# A nanobody against a TonB C-terminal domain

The surface this nanobody covers is a set of beta strands and a neighboring loop on a TonB C-terminal domain-containing protein from Cytophagales. It mixes hydrophobic side chains with polar and positively charged ones. Every structure and binding outcome here is computed, and none is measured.

Target sequence: MTLKNYLPYLVLFLAFTFTAQQAIGQERIYKMAQNPPKPKRGLEAFHEHVTQNVQKYKSGARGNVFVQFVVEKDGKLSNIKVLKGVGNTNKAVIKALETAPRWLPGKQNGRPVRVQKILAVKIG

Starting nanobody: EVQLVESGGGLVQPGRSLTLSCAASGFTFSGNFNGWYRQAPGKQRELVAAILFKATAYADSVKGRFTISRDNAKNSIYLQMNSLRPEDTALYYCAAFDDSKGVWYWGQGTQVTVSS

In silico complex, binder last:
């Protein structure tokens, strides 16, 4: 018996394990939670964090930035998309959200859940 | 069933003005992200103007010429387009993100053609 006789079974096994691993890695994103997520220090402090980081990158940047993101169960922000930015600062906006202080996560039935949000942030 | 219905497109001369309207049914604009997008032939769709609550933003190419507004009583958004240029020629789409359901709604588009 040679290794070639087992090759079809190895391909099927790897395909099965790959598919199962992908399914295990996904969690539901809530569109609205019973207790919505919030920045721990309030929205004004969050806006200031984003403004400082964007203007450090480009000091004359001003205007409203619209961002879409997920507030994770641990309060980190992920899946960040800039729907409308200011100038060529989109990467700085994304970085500012990635390094933001953790939010309080949304809750559903007393448990932290992932929640999608769109937010307007005034820069400057 | 949600519907966004655009109107007000047409053929206009350069330098003239046009007002686009978008009425929603089955969905409320207020409290949700609303935007006007446009797509010229052979180009990617781009956000032209956006509104969420009182915050607005515009593409650089239209700042000072275009204004987005929302009338909550009529459940409609508008795009006032002044000083139109041939480069503004595109199919204009009304769009909104329903925060409560986490989905996007799109209209079918209204054509704006700016030409002599």
């Amino acid at each position: 018996m040679t290794l070639k006789n087992y090759l079809p079974y190895l391909v099927l096994f790897l395909a099965f394990t790959f598919t199962a691993q992908q399914a295990i890695g996904q969690e539901r994103i809530y569109k609205m939670a019973q207790n919505p997520p919030k920045p721990k220090r309030g929205l004004e402090a969050f806006h200031e964090h984003v403004t400082q980081n964007v203007q450090k990158y480009k000091s004359g940047a001003r205007g409203n930035v619209f961002v879409q993101f997920v507030v994770e169960k641990d309060g980190k922000l992920s899946n960040i998309k800039v729907l409308k930015g200011v100038g060529n600062t989109n990467k700085a906006v994304i970085k500012a959200l990635e390094t933001a202080p953790r939010w309080l996560p949304g809750k559903q039935n007393g448990r932290p859940v992932r929640v999608q949000k769109i937010l307007a942030v005034k820069i400057g | 069933e949600v519907q966004l219905v655009e109107s007000g497109g047409g053929l206009v001369q350069p330098g003239r003005s046009l007002t686009l309207s978008c009425a929603a049914s089955g969905f409320t604009f207020s409290g949700n992200f609303n935007g006007w997008y446009r797509q010229a032939p052979g180009k990617q769709r781009e956000l032209v103007a956006a509104i969420l609550f009182k915050a607005t933003a515009y593409a650089d190419s239209v700042k000072g010429r275009f204004t987005i507004s929302r009338d909550n009583a009529k459940n409609s958004i508008y795009l006032q387009m002044n000083s139109l240029r041939p480069e503004d020629t595109a199919l204009y789409y009304c769009a909104a993100f329903d925060d409560s359901k986490g989905v996007w709604y799109w209209g079918q588009g209204t054509q704006v053609t700016v030409s002599s």

Numbering runs sequentially along each chain and follows no antibody scheme. At the start, target Phe66 meets binder Phe33 from the CDR1 loop and Ala50, Leu52, Ala55 and Ala57 from CDR2. Target Ile118 lies against binder Phe33 and two CDR3 residues, Phe97 and Trp104. Each variant adds one binder mutation to the parent sequence, meaning the best design so far, and is compared with it.

## CDR2 and the CDR3 loop

Is p.Thr56Ile positive, negative or null for affinity?

Positive, by prediction. This CDR2 residue hydrogen-bonds to target Asn64 through its backbone both before and after, so its own contact does not explain the gain. Elsewhere, binder Ala55 settles against target Asn64, binder Asp99 forms a salt bridge with target Lys117, and binder Trp104 hydrogen-bonds to target Gln68, while binder Tyr58 loses its backbone bond to target Lys84. The nanobody may be seated a little differently. Ile56 joins the parent sequence.

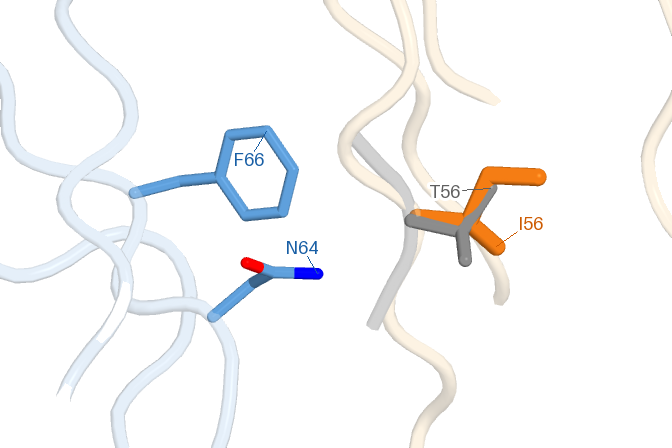
The p.Thr56Ile site with target Asn64 and Phe66, showing the old side chain in gray, the new one in orange and target residues in blue. Each close-up shows one of several predicted models, with close polar atoms joined by dashes; a bond that most other predictions lack is treated as absent in the text.

After p.Leu52Tyr, does the nanobody bind more or less avidly?

Far less avidly, the prediction suggests. Leu52 in CDR2 rests against target Phe66, Leu119 and Ala120, all nonpolar. With tyrosine, the nanobody cannot be placed reliably on the target. A plausible reading is that the larger ring and its hydroxyl fit poorly where leucine sits. Leu52 stays.

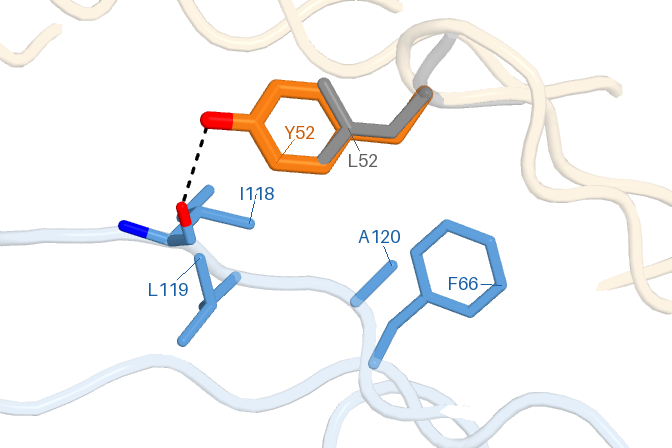
The p.Leu52Tyr site with target Phe66, Ile118, Leu119 and Ala120.

What is the binding outcome of p.Ser100Met?

No meaningful shift is predicted. Ser100 in CDR3 only grazes target Lys31, Met32 and Ala33, whereas the longer methionine lies against target Met32. The pairing is chemically reasonable, but its benefit may be offset by the cost of holding a flexible side chain still. The parent sequence keeps serine.

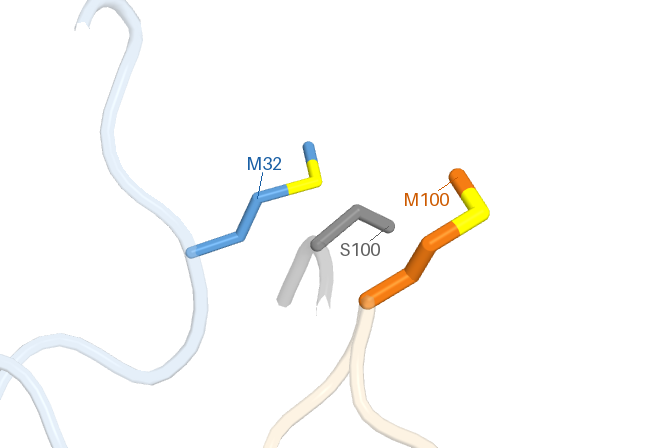
The p.Ser100Met site with target Met32.

Does p.Ile56Asn affect how the nanobody binds?

It seems to: modelled binding weakens. The polar asparagine preserves the CDR2 backbone bond to target Asn64, which needs no particular side chain. However, binder Trp104 loses its hydrogen bond to target Gln68, so the cost may arise elsewhere in the interface. Ile56 is retained.

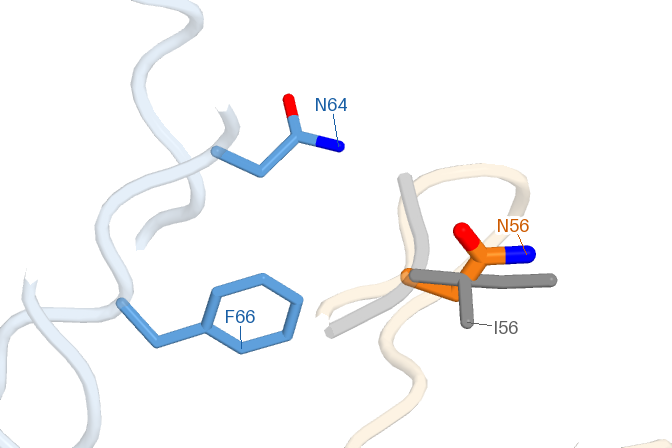
The p.Ile56Asn site with target Asn64 and Phe66.

## Along the target's loop and strands

Does p.Gly102Glu change how well the nanobody holds on?

Yes, the predicted hold is greatly reduced. Gly102 in CDR3 makes a hydrogen bond from its own backbone to that of target Lys31. Glutamate leaves no dependable bound arrangement, although its charge might seem a match for that lysine. With the backbones so close, there may be too little room for a long side chain. The mutation is dropped.

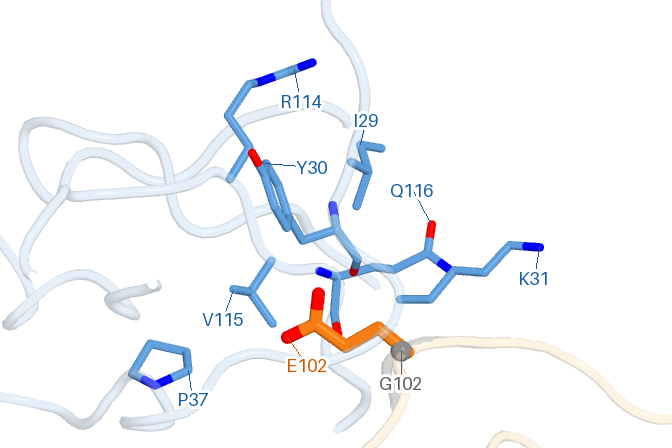
The p.Gly102Glu variant laid onto the earlier design's pose, with target residues including Tyr30, Lys31, Arg114 and Gln116.

How does p.Gly102Ser rate for affinity: positive, negative or null?

Strongly positive, as computed. In place of glycine's backbone bond to target Lys31, serine leans against that residue and hydrogen-bonds to the backbone of target Gln116. It is probably small enough to fit while offering a hydroxyl that can link CDR3 to the target strand. Ser102 is carried forward with Ile56.

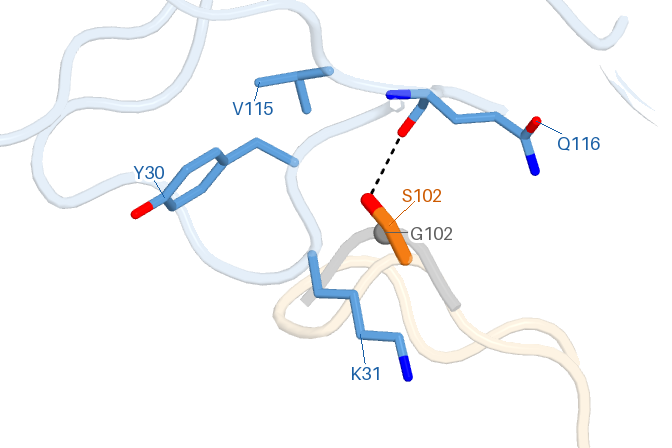
The p.Gly102Ser site with target Tyr30, Lys31, Val115 and Gln116.

With p.Ile56Val, is binding more or less avid?

Far less avid, according to the prediction. Valine is just one carbon shorter than isoleucine, and the CDR2 backbone bond to target Asn64 persists, so the contacts do not account for so large a drop. Being branched and hydrophobic is apparently not enough at this position. The parent sequence keeps Ile56.

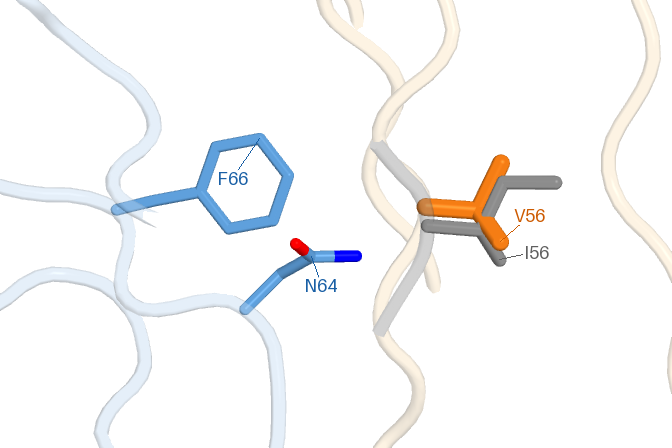
The p.Ile56Val site with target Asn64 and Phe66.

What does p.Leu52Tyr do to binding now that the parent sequence carries Ser102?

A large reduction is predicted. Leucine again lies against target Phe66, Leu119 and Ala120, and tyrosine again yields no trustworthy placement. The change in CDR3 does not rescue this CDR2 mutation, which is consistent with a local problem of size or polarity. Leu52 remains.

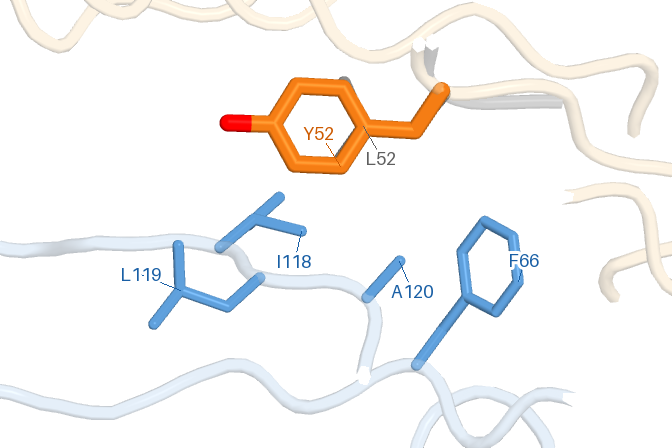
The p.Leu52Tyr site with target Phe66, Ile118, Leu119 and Ala120.

Does p.Phe97Tyr have any effect on binding?

It appears to: computed binding weakens sharply. Phe97 in CDR3 lies along target Gln116, Lys117 and Ile118. Tyrosine keeps the Ile118 contact and hydrogen-bonds to Gln116, but no longer rests on Lys117. Binder Ser102 switches its bond from the backbone of target Gln116 to that of target Lys31, and binder Trp104 loses its bond to target Gln68.

Binder Ala57 and Tyr58 gain contacts with target Lys84, apparently without making up the difference. One added hydroxyl seems to disturb more than it contributes, and Phe97 stays.

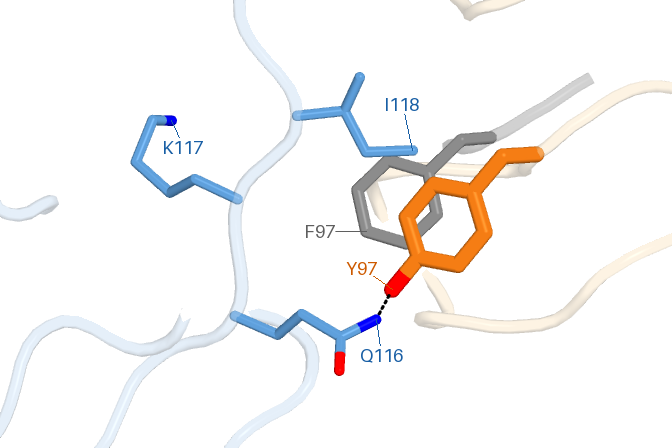
The p.Phe97Tyr site with target Gln116, Lys117 and Ile118.

Does p.Val103Gln alter the nanobody's hold on the target?

Yes, the hold is expected to become firmer. Val103 in CDR3 has no consistent contact with the target, and glutamine only brushes target Lys31, too little to explain the gain. A polar side chain may suit this peripheral position better, or it may influence the shape of the loop. Gln103 enters the parent sequence.

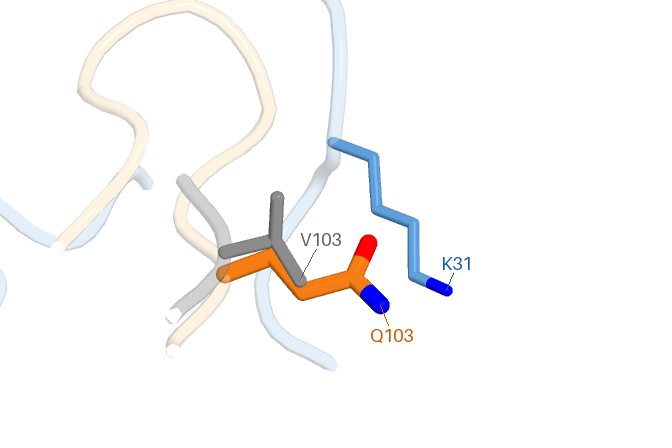
The p.Val103Gln site with target Lys31.

## The CDR3 and CDR1 contacts

For affinity, is p.Ser102Leu positive, negative or null?

Strongly negative, by prediction. Ser102 ties CDR3 to the backbone of target Gln116, whereas the leucine variant has no convincing bound position. Leucine is bulkier and its side chain cannot hydrogen-bond. Together with the glutamate result, this suggests a space too tight for large residues, whether charged or nonpolar. Ser102 is kept.

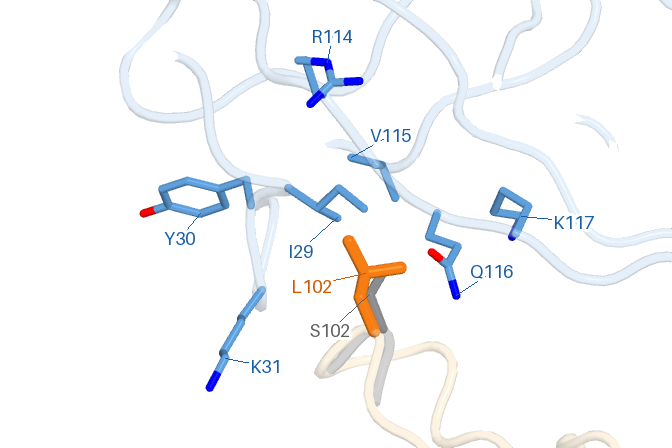
The p.Ser102Leu variant laid onto the earlier design's pose, with target residues including Tyr30, Lys31, Val115 and Gln116.

Does the nanobody bind more or less avidly after p.Phe33Leu?

Much less avidly, as modelled. The Phe33 ring in CDR1 spans target Phe66, Leu83 and Ile118, and with leucine the nanobody's placement becomes uncertain. Leucine is also hydrophobic, but it probably lacks the reach and flat surface needed to cover all three. The parent sequence is unchanged.

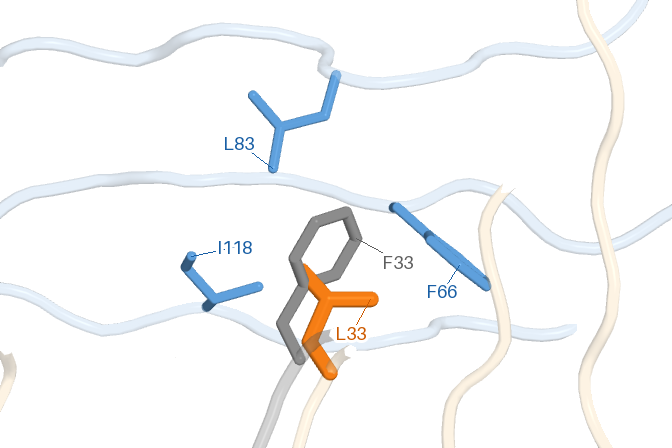
The p.Phe33Leu site with target Phe66, Leu83 and Ile118.

What is the outcome of p.Lys101Gly for binding?

The prediction shows no meaningful shift. Lys101 in CDR3 rests against target Met32, while glycine only skims target Lys31 and Met32. Meanwhile, binder Ser100 gains a hydrogen bond between its backbone and that of target Met32, so the loss and the gain may roughly cancel. Lys101 stays.

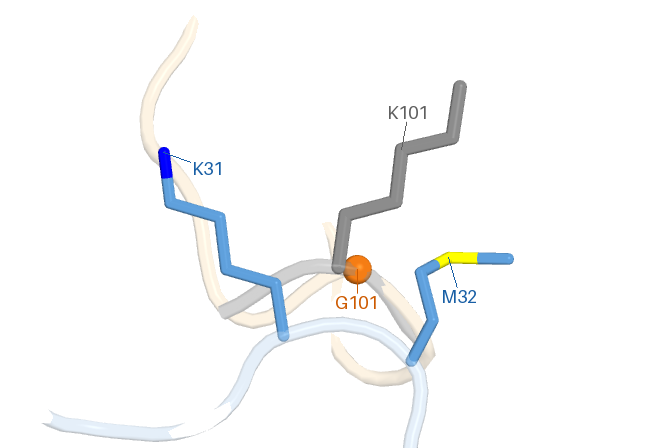
The p.Lys101Gly site with target Lys31 and Met32.

With Gln103 in the parent sequence, does p.Phe97Tyr affect binding?

It seems to: predicted binding weakens greatly. Tyrosine touches target Gln116 and Ile118 and hydrogen-bonds to Gln116, but gives up phenylalanine's contact with target Lys117. Binder Ser102 again leaves the backbone of target Gln116, this time for that of target Tyr30. Both tyrosine variants share these two losses, which makes them plausible causes. Phe97 is retained.

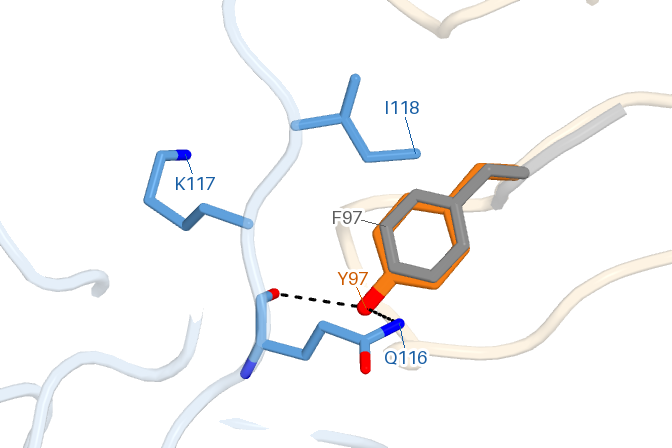
The p.Phe97Tyr site with target Gln116, Lys117 and Ile118.

Does p.Phe33Ile change how firmly the nanobody holds the target?

Yes, the computed hold is far weaker. Where phenylalanine bridges target Phe66, Leu83 and Ile118, isoleucine gives no reliable complex to inspect. Two differently branched aliphatic residues fare alike at this CDR1 position, which points to a need for the ring's size or aromatic character. Phe33 remains.

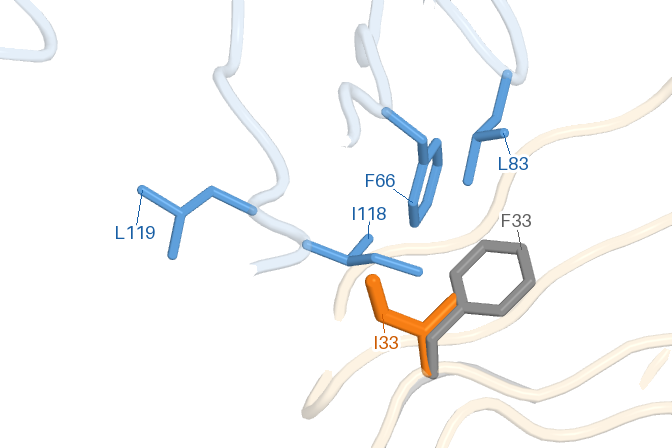
The p.Phe33Ile variant laid onto the earlier design's pose, with target Phe66, Leu83, Ile118 and Leu119.

Does p.Ser102Gly rate as positive, negative or null for affinity?

Strongly negative, the prediction indicates. Returning to glycine removes the CDR3 hydrogen bond to the backbone of target Gln116 and leaves only a glancing contact with target Lys31. Binder Lys101 also comes away from target Met32. This supports the idea that serine supplies a useful bond as well as a compact shape, and Ser102 stays.

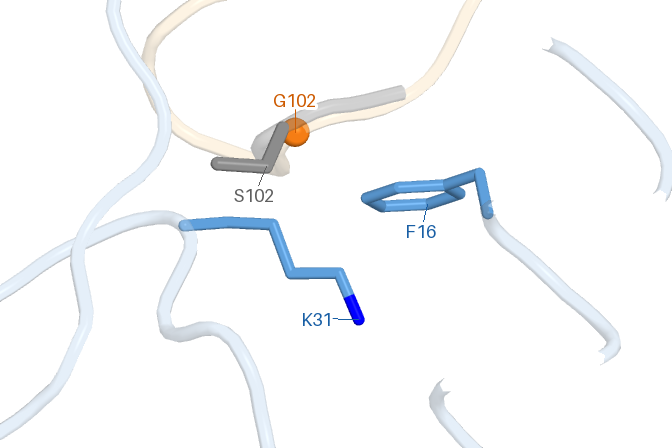
The p.Ser102Gly site, with the old binder laid onto the new pose and target Phe16 and Lys31 drawn.

## The whole interface

The best design carries p.Thr56Ile, p.Gly102Ser and p.Val103Gln. It is predicted to bind far better than the starting nanobody, and its interface is modelled with confidence.

Final nanobody: EVQLVESGGGLVQPGRSLTLSCAASGFTFSGNFNGWYRQAPGKQRELVAAILFKAIAYADSVKGRFTISRDNAKNSIYLQMNSLRPEDTALYYCAAFDDSKSQWYWGQGTQVTVSS

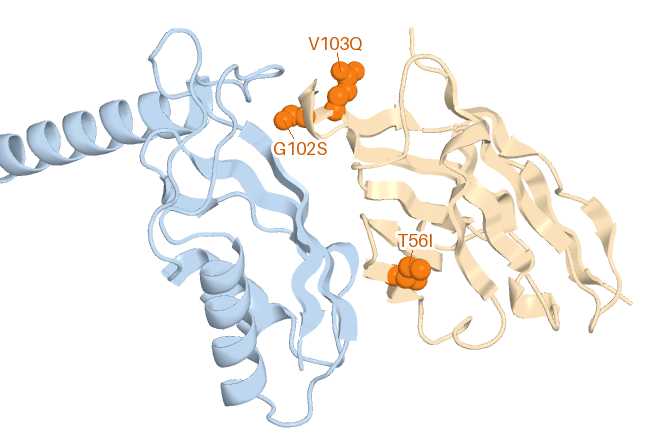
The whole final complex, with the target in pale blue, the binder in pale orange and side chains that differ from the start as orange spheres.

The predictions favor close nonpolar cover of target Phe66, Leu83, Ile118 and Leu119. On the binder, that means phenylalanine at 33, leucine at 52 and a ring without a hydroxyl at 97. Binder Trp104 adds to this cover and bonds to target Gln68, and binder Asp99 pairs with target Lys117, though neither position is varied here.

They also favor a small hydrogen-bonding serine at binder position 102, facing the backbone of target Gln116, along with isoleucine at 56 and glutamine at 103 for reasons the contacts leave open. Positions 100 and 101 tolerate the mutations tried. The choices to avoid, on these predictions, are leucine or isoleucine at 33, tyrosine at 52 or 97, valine or asparagine at 56, and either glycine or a large side chain at 102.